# A nanobody against the CTCK domain of Cerberus

Let's begin with the starting design, a nanobody that sits against the strands of the CTCK domain of Xenopus tropicalis Cerberus.

The target sequence: CKTLPFTQNIVHENCDRMVIQNNLCFGKCISLHVPNQQDRRNTCAHCLPSKFTLNHLALNCTGSNNVVKVVMMVEECACEAHKNN

The starting nanobody: QVQLVESGGGLVQAGDSLRVSCAGSGFTFRFLVMGWFRQAPGKEREFVASILPDGTTNYADSVRGRFTISRDNAESMMYLQMNSLKPEDTAVYYCAAGRLADGYNVDIFDMAYWGQGTQVTVSS

The predicted pose of the binder on its target:
């Protein structure tokens, strides 16, 4: 489970497109399924952001309205099991 | 899919405090933009408060200084502490959530997930 760089397009109606460099999370994680049991107790690990910051992007838009987008900037990824119950 | 369930509403007197809660589900709760909205009878739904995944908060001017939004990502909970309540705060309070996958407009939240609402009534 690792970061993979990608180019992200930030779009909003009537605003100039903004292009940023970000990371996505990519890779294998372990899952657990207990047979013949209600699925609420099964564990599935997912490759998810473990460290991130928020980037506040001001878009250039037509008219007088400014649009600010909040974008998650991924710095690290790890396998995380979701909480059952 | 994200599911949201509000609780903690009720009838209180002006000047009292009340805390409403929102229970969330789903393994991506900690990445959600969370917020509270309210709707009084015959009025449009209005923004109350929001909280970003990093804990950054924002409040409507009508509640700033009286209401406090918080979240507990480990327990998948969001709270709204409402102090110094006024009859004008009477409304159905909704918790709401959105994802940051494509960015969010900070000034206007287009929330994808909504709870059923909890009634808060403030008598004089």

Numbering runs sequentially along each chain, with no antibody scheme. In CDR1, F27 rests on target H46 and H82, while R30 forms a salt bridge with target E80 and hydrogen-bonds to the backbone of target P49. Beside it, F31 covers a hydrophobic patch of target L48, P49, F52 and M72.

From CDR2, P53 meets target F52, and L52 and D54 lean on target L54. CDR3 places L100 against target V70 and M72, and the backbone of framework A74 hydrogen-bonds to target K83.

Every structure and binding outcome here is computed, with nothing measured. We compare each mutant with the best design so far, called the reference, and all edits are in the nanobody.

## L52F + P53W + G103E

L52F + P53W + G103E is predicted to bind far more weakly. Two compact CDR2 residues, against target L54 and F52, become aromatic, and a CDR3 glycine near target K69 and V70 becomes charged. Crowding is plausible, but the mutant has no reliable pose to check.

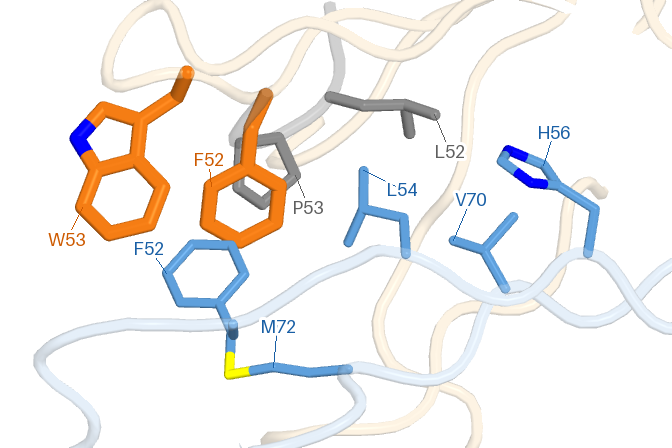
L52F and P53W near target F52, L54 and M72, with old side chains gray, new ones orange and target residues blue. Here and below, any dashes link polar atoms that lie close in one sampled model; the text follows the consensus of the predictions, so the two can differ.

## D54Y + V106N

For D54Y + V106N, we get a predicted loss. In the reference, D54 lies against target L54, and V106 in CDR3 grazes target V70. Asparagine may suit that greasy neighbor poorly, though the mutant's placement is too uncertain to say.

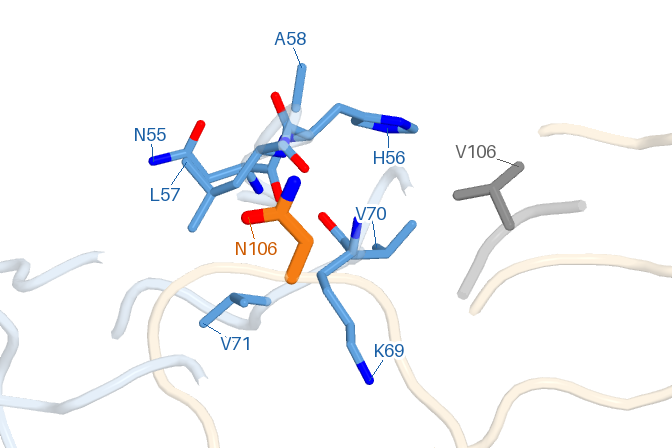
V106N, laid onto the reference pose, near target K69, V70 and V71.

## T28A + F31L + T56S

T28A + F31L + T56S is expected to enhance affinity, and becomes the reference. Leucine covers the same target patch as phenylalanine, and nanobody P53 now reaches target M72. A28 brushes target L48 and H82, while position 56 stays free of lasting contacts. Perhaps the smaller leucine lets neighboring loops settle closer, but we cannot credit it alone.

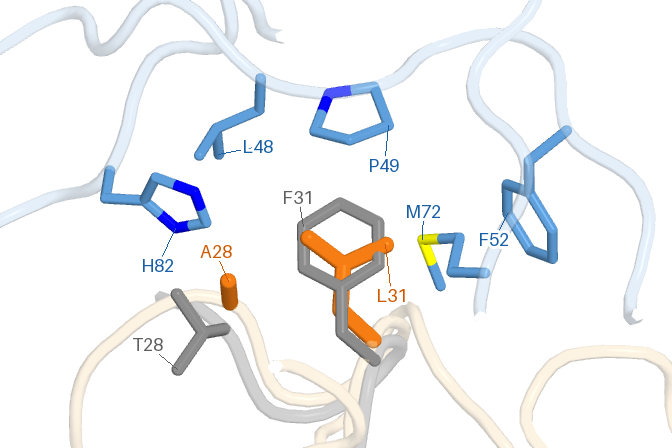
F31L and T28A beside target L48, P49, F52, M72 and H82.

## G98T + D107N + F109P

With G98T + D107N + F109P in CDR3, we have a predicted gain, and all three carry forward. None of the old residues holds a steady contact. Now N107, whose amide can donate a hydrogen bond, makes one to the backbone of target N66, and nanobody Y104 and V106 settle onto target V70. T98 and P109 stay off the target, though they may help shape the loop.

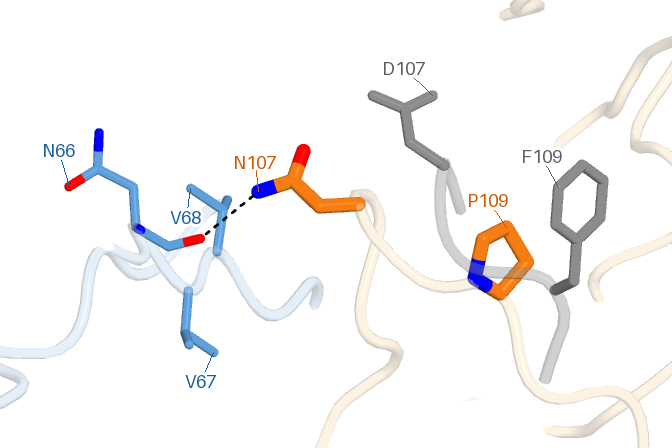
D107N and F109P with target N66, V67 and V68.

## R30S + L31F + G103Y

R30S + L31F + G103Y brings a large predicted loss. Serine gives up arginine's links to target E80 and P49. F31 covers the hydrophobic patch and Y103 finds target V70, but the pose shifts. Nanobody P53 leaves target M72, and Y104 trades its packing and backbone hydrogen bond at target V70 for contacts with target H12 and K69. The new contacts apparently cannot replace the old.

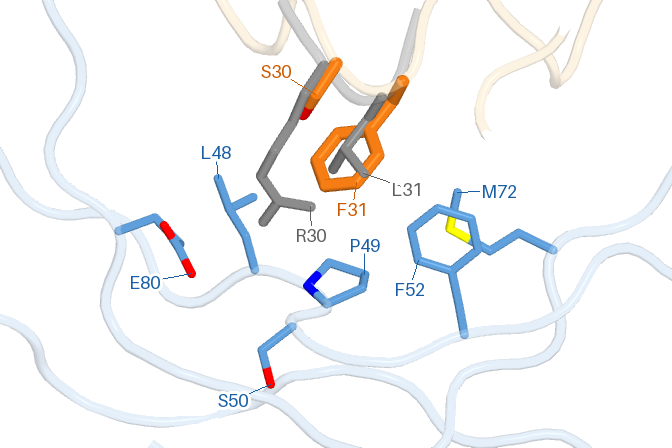
L31F and R30S near target P49, F52, M72 and E80.

## D54G + Y104R + N105H

D54G + Y104R + N105H is expected to reduce affinity sharply. Glycine has no side chain to rest on target L54. R104 keeps neither tyrosine's packing nor its backbone bond with target V70, and H105, like the asparagine before it, only skims the surface. Nanobody N107 also releases target N66, suggesting that CDR3 loosens along its length.

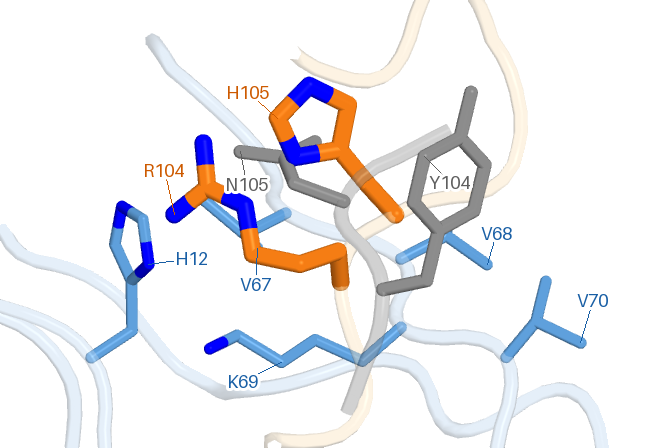
Y104R and N105H alongside target H12, V68, K69 and V70.

## R30S + L31F + M111D

Now R30S + L31F + M111D, which is predicted to bind much more weakly. It removes the arginine that pairs with target E80, enlarges residue 31 and charges a CDR3 position with no steady target contact. No dependable pose emerges, so the cause stays open.

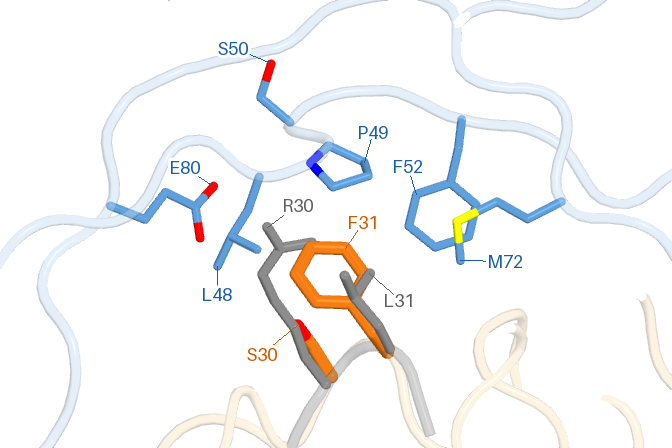
L31F and R30S with target L48, P49, F52 and E80.

## F27L + G103N

F27L + G103N gives a predicted loss. At position 27, leucine keeps target L48 but exchanges target H82 for H46. N103 gains a hydrogen bond to target K69, while neighboring Y104 loses its backbone bond to target V70. Glycine may permit a loop shape that a side chain disturbs.

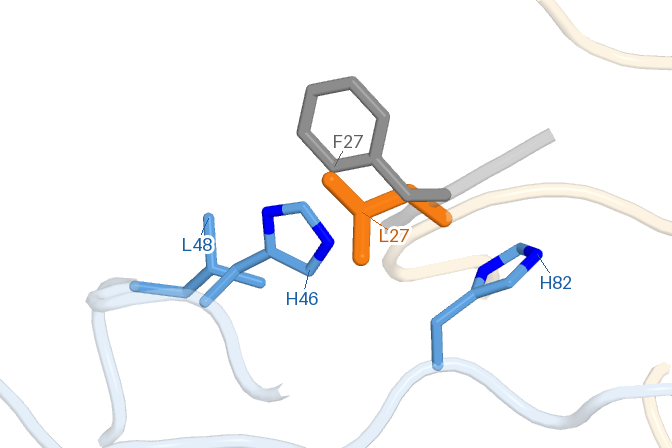
F27L among target H46, L48 and H82.

## G26A + R30E

G26A + R30E is expected to reduce affinity. Position 26 gives up only a glancing contact with target H82. At position 30, the charge reverses near target E80, and both the salt bridge and the bond to target P49 disappear. Nanobody L31 also slips off target M72. Repulsion between the glutamates may contribute.

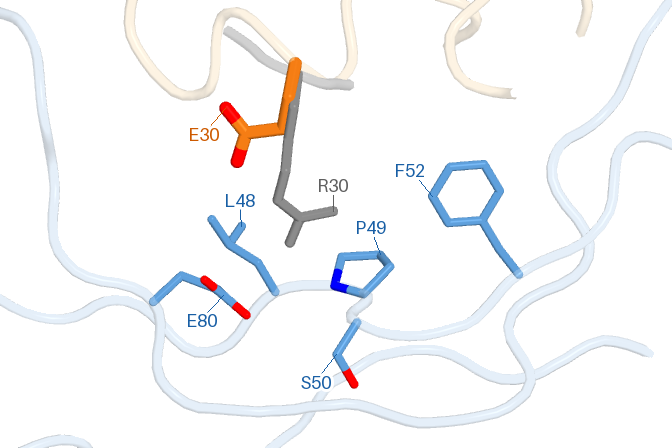
R30E near target P49, S50 and E80.

## A101G + I108N

A101G + I108N is predicted to bind more tightly, and we adopt it as the reference. Both edits are in CDR3. Residue 101 keeps its backbone hydrogen bond to target Q8, and 108 still has no steady partner. The changes appear next door: nanobody D102 now hydrogen-bonds to target Q8, and V106 presses against target V68. Glycine's flexibility could let the loop lie closer, though N108 may matter too.

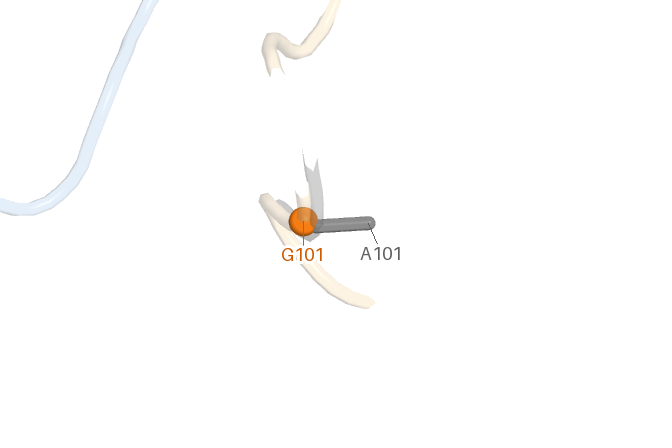
A101G, with no target residue close enough to be drawn.

## L31V + L100F + G101R

For L31V + L100F + G101R, the predicted loss is large. The shorter valine holds target M72 but loses P49 and F52. F100 spreads beyond leucine's footprint to target L54 and V71, and R101 retains the backbone bond to target Q8. However, nanobody D102 loses target Q8, V106 loses its packing on target V68, and N107 switches its bond from target N66 to V68. Extra contact at one position seems to offer little when the rest is unsettled.

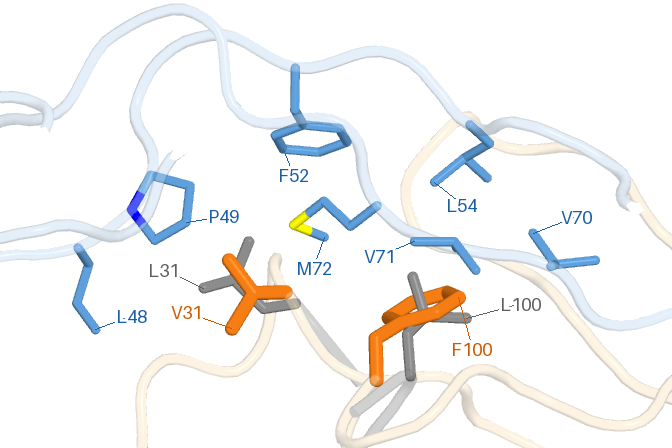
L100F and L31V against target P49, F52, L54, V70 and M72.

## D102E + G103R

D102E + G103R is expected to reduce affinity greatly. Glutamate keeps aspartate's charge but misses target Q8, and both new side chains merely graze target K69, whose positive charge could repel arginine. Nanobody G101 loses its bond to target Q8, Y104 its bond to target V70, and V106 its packing there. This stretch may have little room for longer side chains.

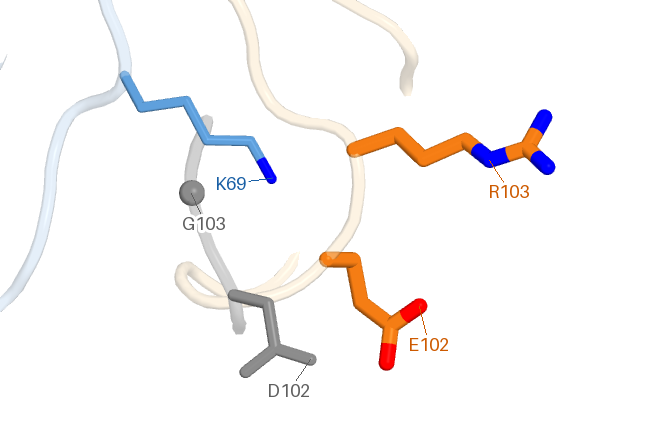
D102E and G103R near target K69, with the old binder laid onto the new pose.

## F27T + L100H + D102H

F27T + L100H + D102H is predicted to bind more weakly. T27 contacts target H82 instead of H46 and L48. The more polar H100 keeps target M72 but loses V70, H102 drops the bond to target Q8, and nanobody V106 no longer nestles against target V68. Thinner hydrophobic packing and the missing bond could both contribute.

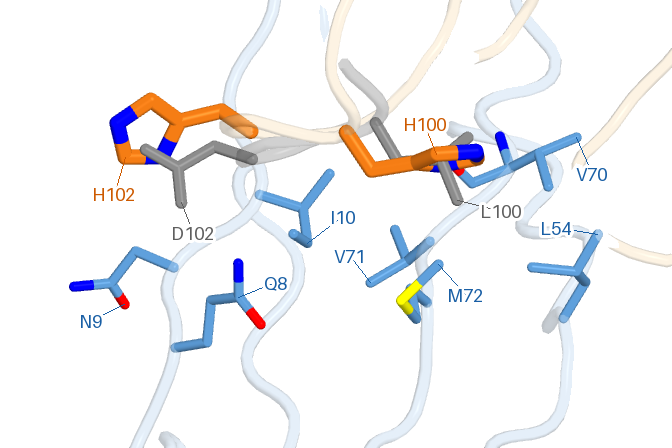
L100H and D102H with target Q8, I10, V70 and M72.

## N58K + D110E

N58K + D110E leaves predicted affinity about the same, so the reference stays. Neither position, in CDR2 and CDR3 respectively, has a lasting target contact before or after, which fits the lack of effect.

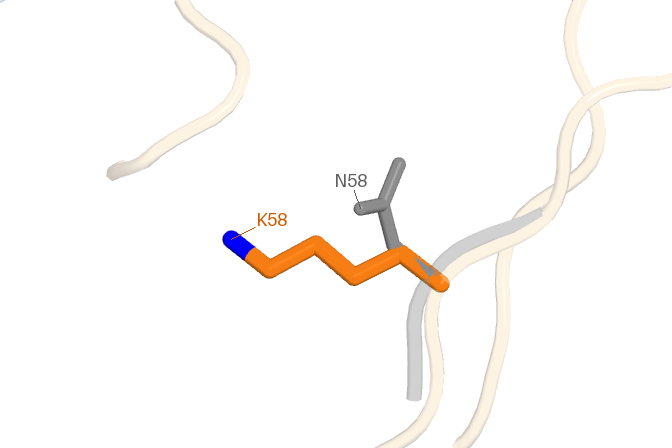
N58K, with no target residue near enough to appear.

## R30Y + N107S

With R30Y + N107S, we see a predicted loss. Tyrosine keeps a hydrogen bond to the backbone of target P49 and lies against E80, but without a charge it cannot form the salt bridge. The shorter S107 misses target N66, and nanobody V106 loses its packing on target V68. Either edit could be responsible.

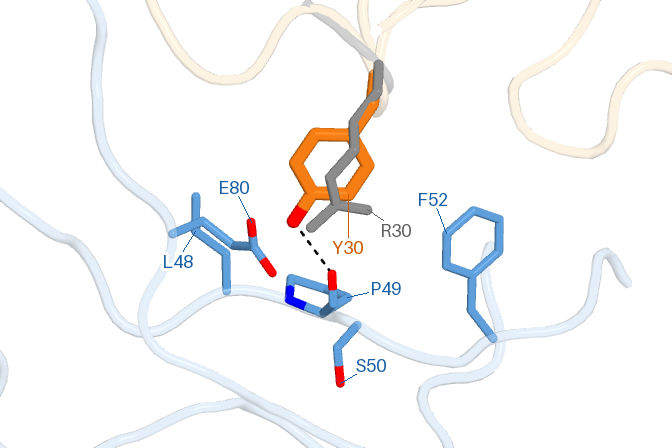
R30Y beside target P49 and E80.

## L31F + N107D

L31F + N107D is expected to reduce affinity. Phenylalanine adds contact with target L48, but nanobody P53 loses target M72, consistent with the ring holding CDR2 away. Aspartate lacks asparagine's hydrogen-bond donor, and the link to target N66 goes, along with nanobody V106's packing on target V68.

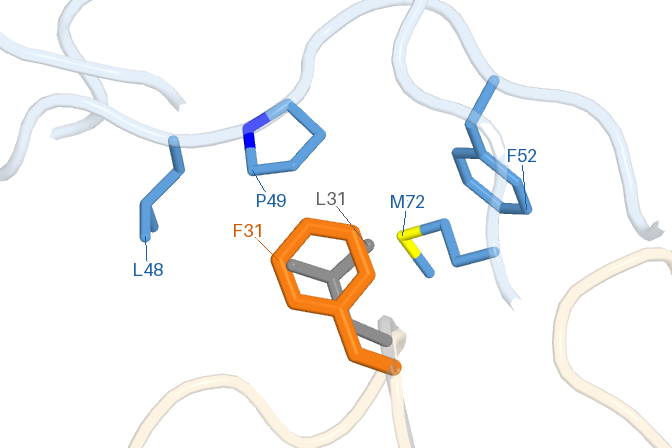
L31F over target L48, P49, F52 and M72.

## What this target wants

The best design carries T28A + F31L + T56S + G98T + A101G + D107N + I108N + F109P. It is predicted to bind far more tightly than the start, with a confidently modelled interface.

Its sequence: QVQLVESGGGLVQAGDSLRVSCAGSGFAFRLLVMGWFRQAPGKEREFVASILPDGSTNYADSVRGRFTISRDNAESMMYLQMNSLKPEDTAVYYCAATRLGDGYNVNNPDMAYWGQGTQVTVSS

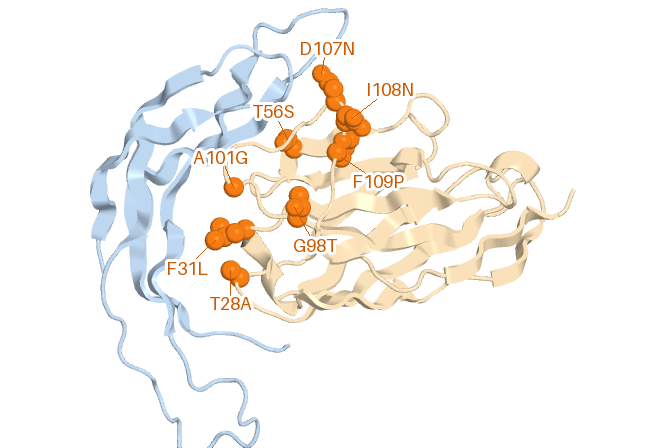
The whole final complex, with the target pale blue, the nanobody pale orange and side chains that differ from the start as orange spheres.

Because edits always come in groups, our preferences for individual positions are inferences. The predictions favor hydrophobic side chains of moderate size over target P49, F52, L54, V70 and M72, supplied by nanobody L31, L52, P53 and L100, with D54 also resting on target L54. Beside these, they favor aromatic F27 against target H46 and L48, and positively charged R30 reaching target E80 and the P49 backbone.

In CDR3, they favor a loop that lies along the target strand. Nanobody Y104 and V106 pair backbone to backbone with target V70 and V68 while packing against those valines. G101 and the short, acidic D102 hold target Q8 at one end, and the amide of N107 holds the target N66 backbone at the other.

The predictions argue against removing the positive charge at nanobody position 30, adding a side chain at 103, or replacing leucine at 31 with phenylalanine or valine. Above all, they disfavor gaining a local contact at the expense of CDR3's backbone hydrogen bonds.